Mutating a minibinder against ribonuclease P protein

The target was the ribonuclease P protein component from Prevotellaceae, possibly a single domain of it.

Target sequence: MFPLRVVYLLTDQPDGDLQHVVPVKMMVSVSKRHFKRAVKRNRVKRQVREAYRQNKEIVVSSMADSPNRQLLLGFIWMSDELHDTDTVERSMQVLLKRVADKL

Starting binder: SEEEEDLADLAFEKLLSKIDANEMPESERRFLRRVYRRLIKKGFSPSRAATKVFYKFMEALDNGEDLEEEEDEDQ

Computed backbone of the complex, before any changes:
């Protein structure tokens, strides 16, 4: 969902360490090809991470049925422009629902 | 062996099926497969190889790397 893409991998617990393993781990990529200045890239990453934080229950709740697994999420910025917070949050919600439906 | 390759292909297809797979550019698919198979040849288990490919992929995208870069000597 523009301006974001999502990739994910459902995997077993890393190295068998079950203590305090986060059920969902997320990463953000904002390519140097989109923004030459790190300030803009970091601003976008912060915006995406906040949108995730506010909506992560969509996928975290789905992981309750998979206590021995971890979900890796990668969000990929697709735009050469900045976007407002409402647009990024709407995209995040759509993407998280799509992932949760496949879990 | 053939069984190991089948398991590796299954793990790789699971990675692809958990993305909007029909919208992934061919360059990204080639990168994922190339890096994944290299890690399998180095002795990583399919699960660890998939995880490491995922991290390498996200890092490559963040850096704006050319995913179709030719493999001469890695590392």
């Amino acid at each position: 969902m523009f301006p974001l893409r999502v990739v994910y991998l459902l995997t077993d617990q890393p190295d068998g360490d079950l203590q305090h393993v986060v059920p969902v781990k997320m990463m953000v990529s904002v390519s140097k090809r989109h923004f030459k200045r790190a300030v803009k890239r970091n601003r976008v990453k912060r915006q995406v991470r906040e949108a995730y934080r506010q909506n992560k229950e969509i996928v975290v709740s789905s992981m309750a049925d998979s206590p021995n697994r971890q979900l890796l999420l990668g969000f990929i910025w697709m735009s050469d422009e900045l976007h407002d917070t409402d647009t990024v949050e709407r995209s995040m919600q759509v993407l998280l629902k799509r992932v949760a439906d496949k879990l | 062996s053939e069984e190991e390759e089948d398991l590796a292909d299954l793990a790789f297809e699971k990675l692809l099926s958990k993305i909007d797979a029909n919208e992934m550019p061919e360059s990204e698919r080639r990168f994922l497969r190339r890096v994944y198979r290299r890690l399998i040849k180095k002795g990583f288990s399919p699960s660890r190889a998939a995880t490491k490919v995922f991290y390498k992929f996200m890092e490559a995208l963040d850096n704006g790397e050319d995913l179709e870069e030719e493999e001469d000597e890695d590392q």

All structures and binding effects here were computed, not measured, and may be mistaken.

The first variant changed the binder from S to D at position 17, E to D at 28 and R to L at 48. E28 had formed a salt bridge with target R5, while S17 and R48 grazed target Y8 and D15. The set was a large predicted loss for binding. None of the new residues held a contact, and aspartate was probably too short to reach target R5. The starting binder remained the incumbent.

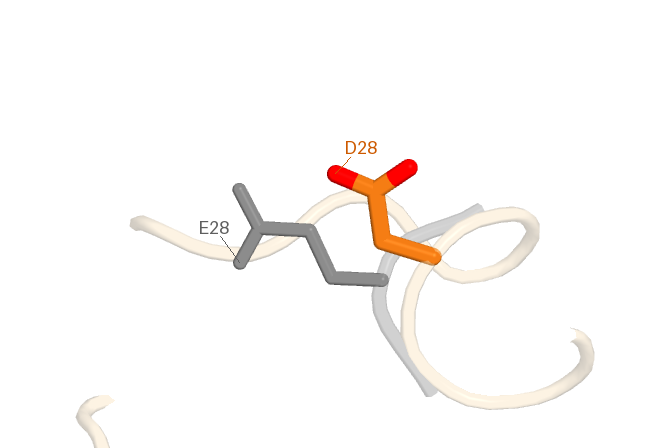
E to D at position 28, with the old binder laid onto the new pose, the old side chain gray and the new orange; target residues, blue in close-ups, are too distant to appear. Only one of the repeated predictions is pictured each time, with dashes for its possible hydrogen bonds; a bond that most other predictions lack is treated as absent in the text.

Next came P to G at position 25, E to D at 28 and D to Q at 62. P25 had brushed target R5, E28's partner, and D62 had engaged target S29, V30, K32 and K45. The predicted effect on binding was strongly detrimental. The binder shifted, and Q62 retained only packing on target S29 and a hydrogen bond to K45. Losing the salt bridges at both 28 and 62 likely contributed.

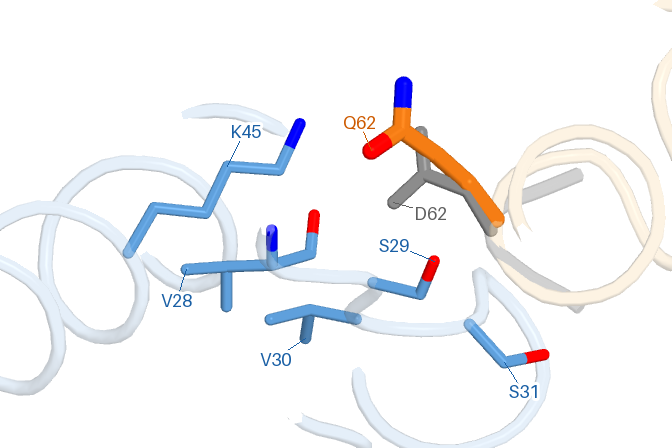
D to Q at position 62, with target S29, V30 and K45.

Another variant combined S to I at position 17, E to M at 28, M to F at 58 and D to E at 62. Both acids had formed salt bridges, and M58 had lain against target M27, S29, G74 and I76. With these mutations, the binder was predicted to bind much more loosely. F58 still packed and E62 still paired with target K45, so the cost may have come from the lost E28 bridge and lost hydrogen bonds to target S29, V30 and K32.

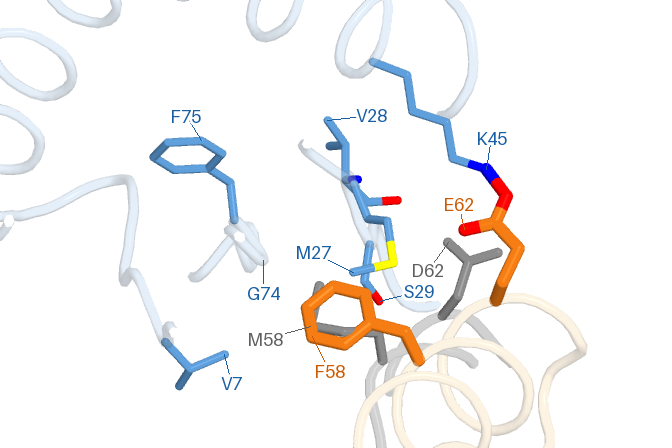
M to F at position 58 and D to E at 62, with target M27, S29 and K45.

K to E at position 18 was tried with F to Y at 57, M to L at 58 and D to E at 62. K18 had contacted target Y8 and L10, F57 target V7, and both M58 and D62 target S29. This was a large computed loss. E18 and Y57 engaged target R5, but L58 no longer packed on target S29, nor binder F54 on target G74. The new polar contacts apparently did not offset the disturbed packing.

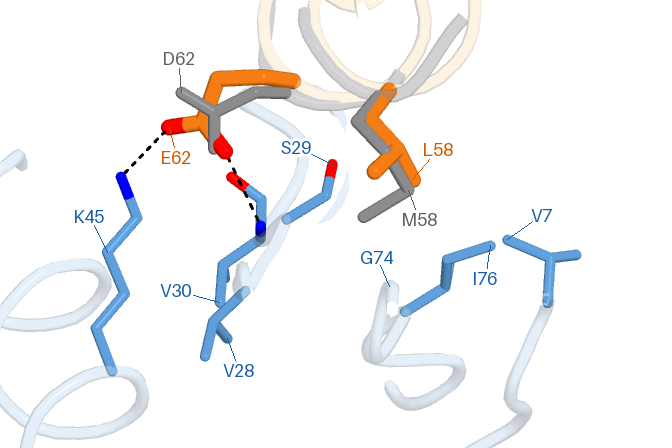
M to L at position 58 and D to E at 62, with target S29, K45 and G74.

The next mutations were E to D at position 28, M to F at 58, L to H at 61 and D to E at 66. E28 had paired with target R5, M58 and L61 had covered target I76, and D66 had skimmed target R33. The modelled effect was strongly detrimental. No reliable pose emerged, so contacts could not explain it.

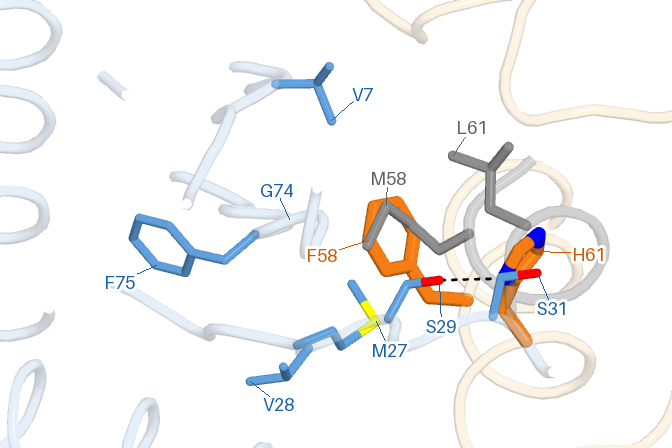
M to F at position 58 and L to H at 61, with target M27, S29 and S31.

M to F at position 58 was then joined by R to Q at 48 and D to A at 66. Of the old residues, only M58 had made firm contact, around target M27 and S29. The binder was predicted to bind more loosely. Q48 and A66 held no contacts, while F58 reached target V7 but lost the backbone hydrogen bond to target S29. A rigid ring may fit this strand surface less well than flexible methionine.

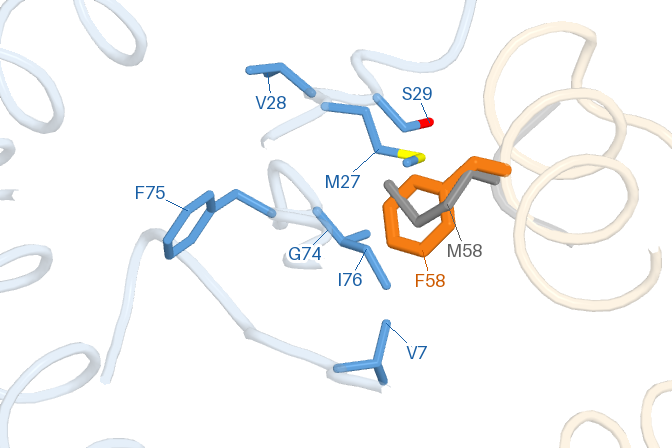
M to F at position 58, with target V7, M27, S29 and I76.

The following variant carried I to L at position 19, D to N at 20 and Y to E at 55. I19 had rested on target V7, D20 had grazed target K102, and Y55 had contacted target K25 and M27. Together they were a predicted gain for binding. L19 packed on target L9, E55 made only light contact, and N20 hydrogen-bonded to the backbone of target V6 and Y8. Binder K18 also gained a backbone bond with target L10. Unlike aspartate, asparagine has a side chain that donates hydrogen bonds, which plausibly suited this strand, though no mutation was isolated. This variant became the incumbent.

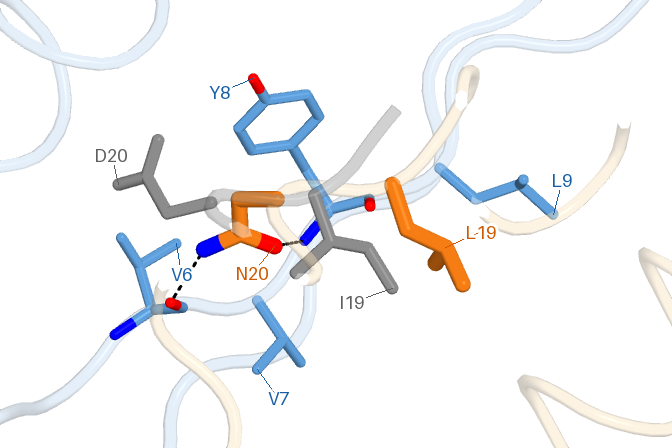
D to N at position 20 and I to L at 19, with target V6 through L9 and the old binder laid onto the new pose.

Onto it went L to M at position 15, K to G at 18, Y to A at 36 and F to L at 57. L15 had brushed target L9, K18 had bonded to target L10, F57 had leaned on target V7, and Y36 had no stable partner. The predicted effect was detrimental. G18 preserved the backbone bond, but L57 fell away from target V7, suggesting that the larger ring had been useful.

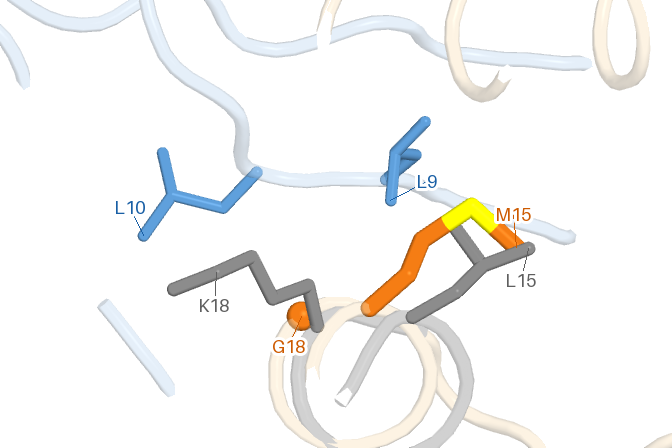
K to G at position 18 and L to M at 15, with target L9 and L10.

L to A at position 19, F to H at 54 and L to V at 61 followed. L19 and L61 had touched target L9 and I76, while F54 had nestled among target V7, Y8, L9, M27 and L72 through G74. Binding was predicted to become much looser. The binder could not be placed with confidence. Smaller or more polar side chains probably covered this hydrophobic surface poorly.

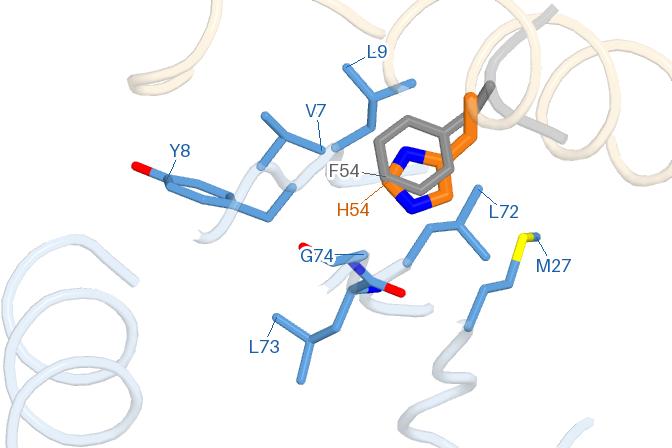
F to H at position 54, with target V7, L9, M27 and L72.

Next were N to F at position 20, L to H at 61 and G to L at 64. N20 had bonded to target V6 and Y8, L61 had covered target I76, and G64 had skimmed target S31. The result was a large predicted loss. All three new residues packed against the target, but phenylalanine could not replace the amide's hydrogen bonds, and binder K18 lost its bond to target L10. Those missing bonds were a likely cause.

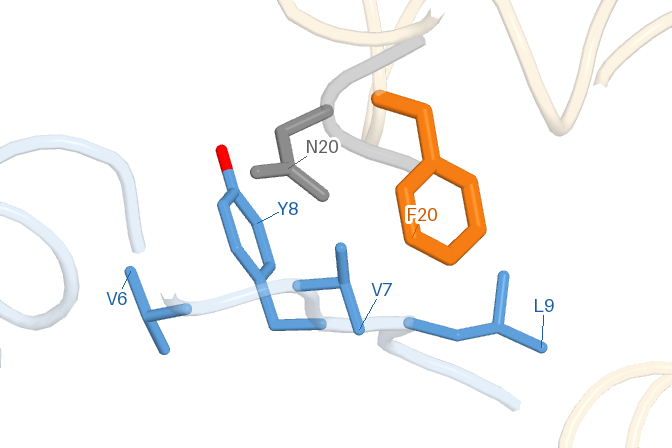
N to F at position 20, with target V6 through L9.

Another variant brought E to M at position 4, K to G at 18, R to T at 48 and E to D at 65. Only K18 had held a steady contact, backbone to backbone with target L10. The computed effect on binding was favorable. G18 kept that bond, D65 grazed target R33, and binder L15 and M24 settled onto target L9 and V7, although binder T51 left target L72. The added packing may have helped, but the contacts did not single out a mutation. All four were carried forward in the new incumbent.

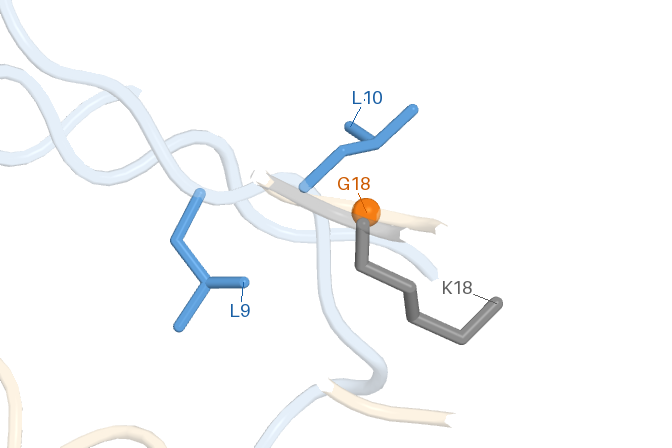
K to G at position 18, with target L9 and L10.

That incumbent received E to K at position 23, M to Q at 24, E to Q at 28 and D to Q at 66. E23 and E28 had engaged target R5, M24 had packed on target V7, and D66 had brushed target R33. The binder was expected to hold far more loosely. Q28 offered target R5 only a hydrogen bond, and the pose shifted, breaking the existing contacts with target L9 and L10. Removing negative charge near an arginine probably contributed.

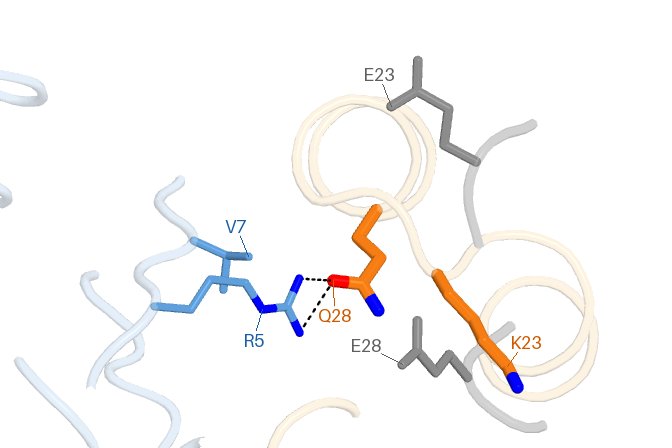
E to Q at position 28 and E to K at 23, with target R5 and V7 and the old binder laid onto the new pose.

Then came L to M at position 19, N to Q at 20, E to D at 55 and G to N at 64. The old residues had contacted target L9, V6 through Y8, K25 and R33, respectively. This was a large modelled loss. M19 moved to target V7, Q20 bonded only to target V6, and D55 and N64 made only faint contact. Despite the mostly similar chemistry, side-chain length seemed to matter.

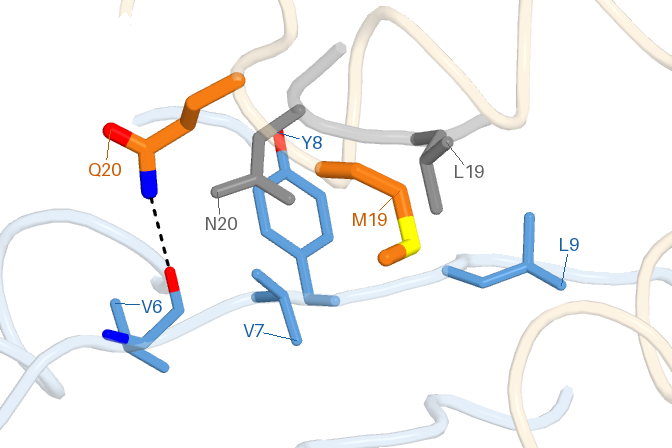
N to Q at position 20 and L to M at 19, with target V6 through L9.

M to S at position 58 was combined with L to Q at 61 and D to P at 62. These third-helix residues had together engaged target M27 through V30, K32, K45, G74 and I76. The predicted effect was strongly detrimental. The binder moved, and although Q61 still met target I76, S58 and P62 hardly reached the surface. Serine was likely too small, while proline removed a salt bridge and may have distorted the helix.

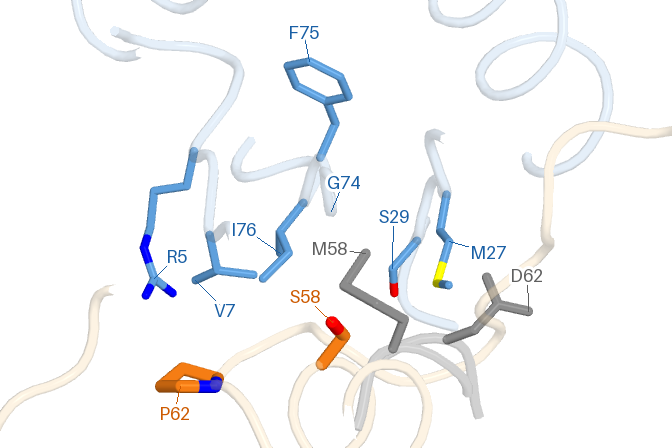
M to S at position 58 and D to P at 62, with target R5, V7, M27 and I76.

The next variant had E to Y at position 28, M to Y at 58, L to N at 61 and D to Q at 65. E28 had paired with target R5, M58 and L61 had shared target I76, and D65 had grazed target R33. Much looser binding was predicted. With no dependable pose, lost charge pairing and poorer hydrophobic fit were only guesses at the cause.

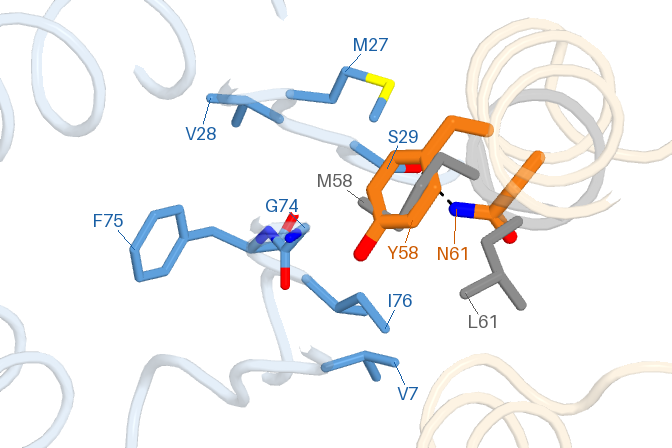
M to Y at position 58 and L to N at 61, with target M27, S29 and I76.

E to K at position 23, T to S at 48 and G to P at 64 were tried together. The backbones of E23 and G64 had bonded to target R5 and R33, while T48 lacked a steady partner. They were a large predicted loss. Both bonds disappeared, as did those from binder G18 and N20 to target L10 and V6. Lysine may have been repelled by target R5, and proline may have constrained its loop.

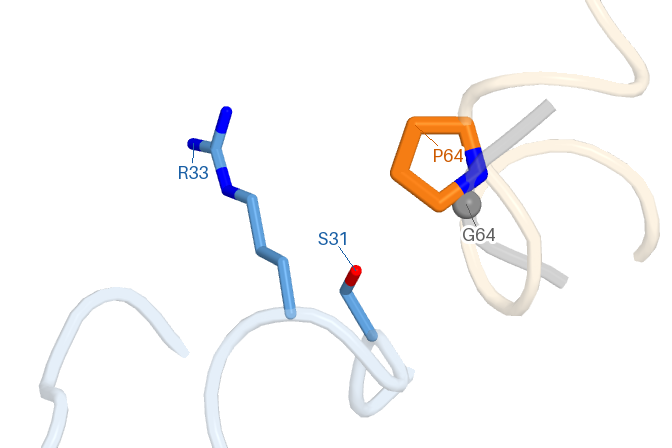
G to P at position 64, with target S31 and R33.

G to P at position 64 also appeared with E to D at 28 and A to D at 50. G64 and E28 had engaged target R33 and R5, and A50 had sat lightly against target L9, T11 and L72. The computed effect was strongly detrimental. P64 packed on target R33, but D28 made no salt bridge and binder residues 18 through 20 lost strand contacts. The shortened acid and a new charge beside the target's leucines were both plausible causes.

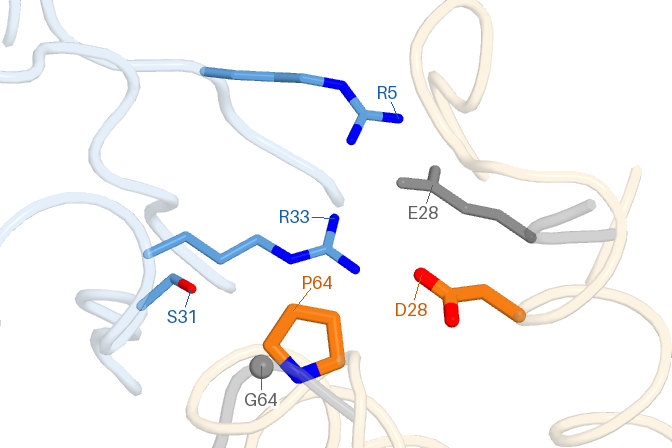
G to P at position 64 and E to D at 28, with target R5, S31 and R33.

Another set was L to H at position 15, N to Y at 20 and E to F at 23. The old residues had contacted target L9, V6 through Y8, and R5, respectively. The binder was predicted to bind far more loosely. Y20 held no contact, H15 and F23 only skimmed the target, and binder G18, L19 and M24 lost contacts too. Bulky rings probably kept this segment from lying along the strand.

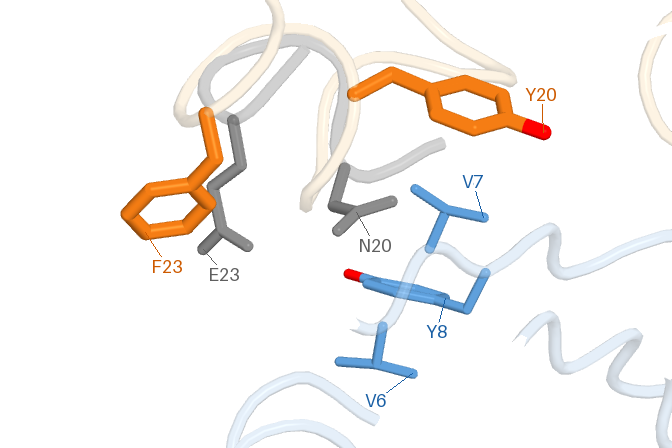
N to Y at position 20 and E to F at 23, with target V6, V7 and Y8.

L to I at position 19 came with E to R at 55 and F to Y at 57. L19 and F57 had rested on target L9 and V7, and E55 had formed a salt bridge with target K25. The combination was a large predicted loss. I19 switched to target V7, Y57 bonded to target R5, and binder G18 and N20 lost strand hydrogen bonds. R55 put a positive charge beside target K25, so repulsion likely added to the cost.

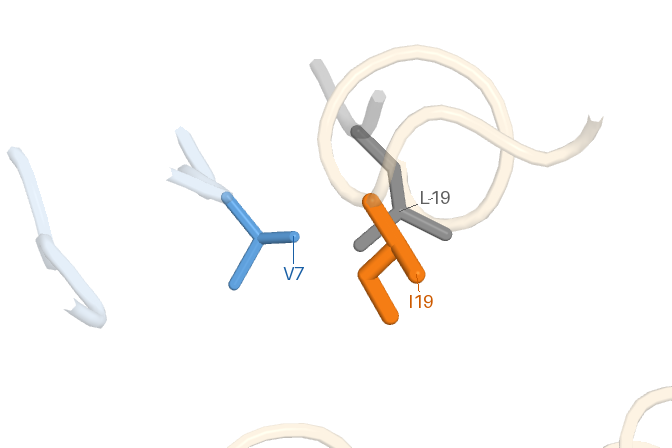
L to I at position 19, with target V7 and the old binder laid onto the new pose.

The best design overall was the incumbent carrying E to M at position 4, K to G at 18, I to L at 19, D to N at 20, R to T at 48, Y to E at 55 and E to D at 65. It was predicted to bind far better than the start, with a confidently modelled interface.

Final binder: SEEMEDLADLAFEKLLSGLNANEMPESERRFLRRVYRRLIKKGFSPSTAATKVFEKFMEALDNGDDLEEEEDEDQ

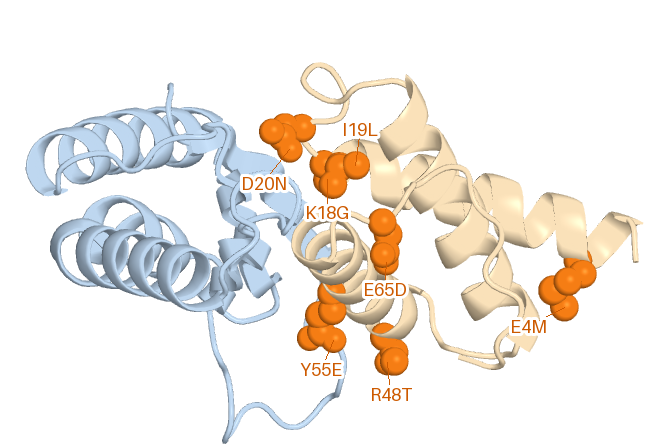
The final complex, with the target pale blue, the binder pale orange and side chains that differ from the start as orange spheres.

Because mutations always came in groups, preferences at single positions remained inferences. The predictions favored hydrophobic cover over the target's strands: binder F54 at the center, flexible M58 across target M27 through S29, L61 on target I76, L15 and L19 on target L9, and M24 and F57 on target V7. They also favored a short amide at binder position 20 to bond with the backbone of target V6 and Y8. Glycine sufficed at binder positions 18 and 64, which bonded through their backbones. Around this core, acids of suitable length met the target's positive charges, with binder E28, E55 and D62 pairing with target R5, K25 and K45.

The predictions disfavored variants that shortened or neutralized binder E28, replaced D62, enlarged N20, put rings at 58, placed positive charge at 23 or 55, introduced proline at 62 or 64, or made the hydrophobic contact residues smaller or more polar.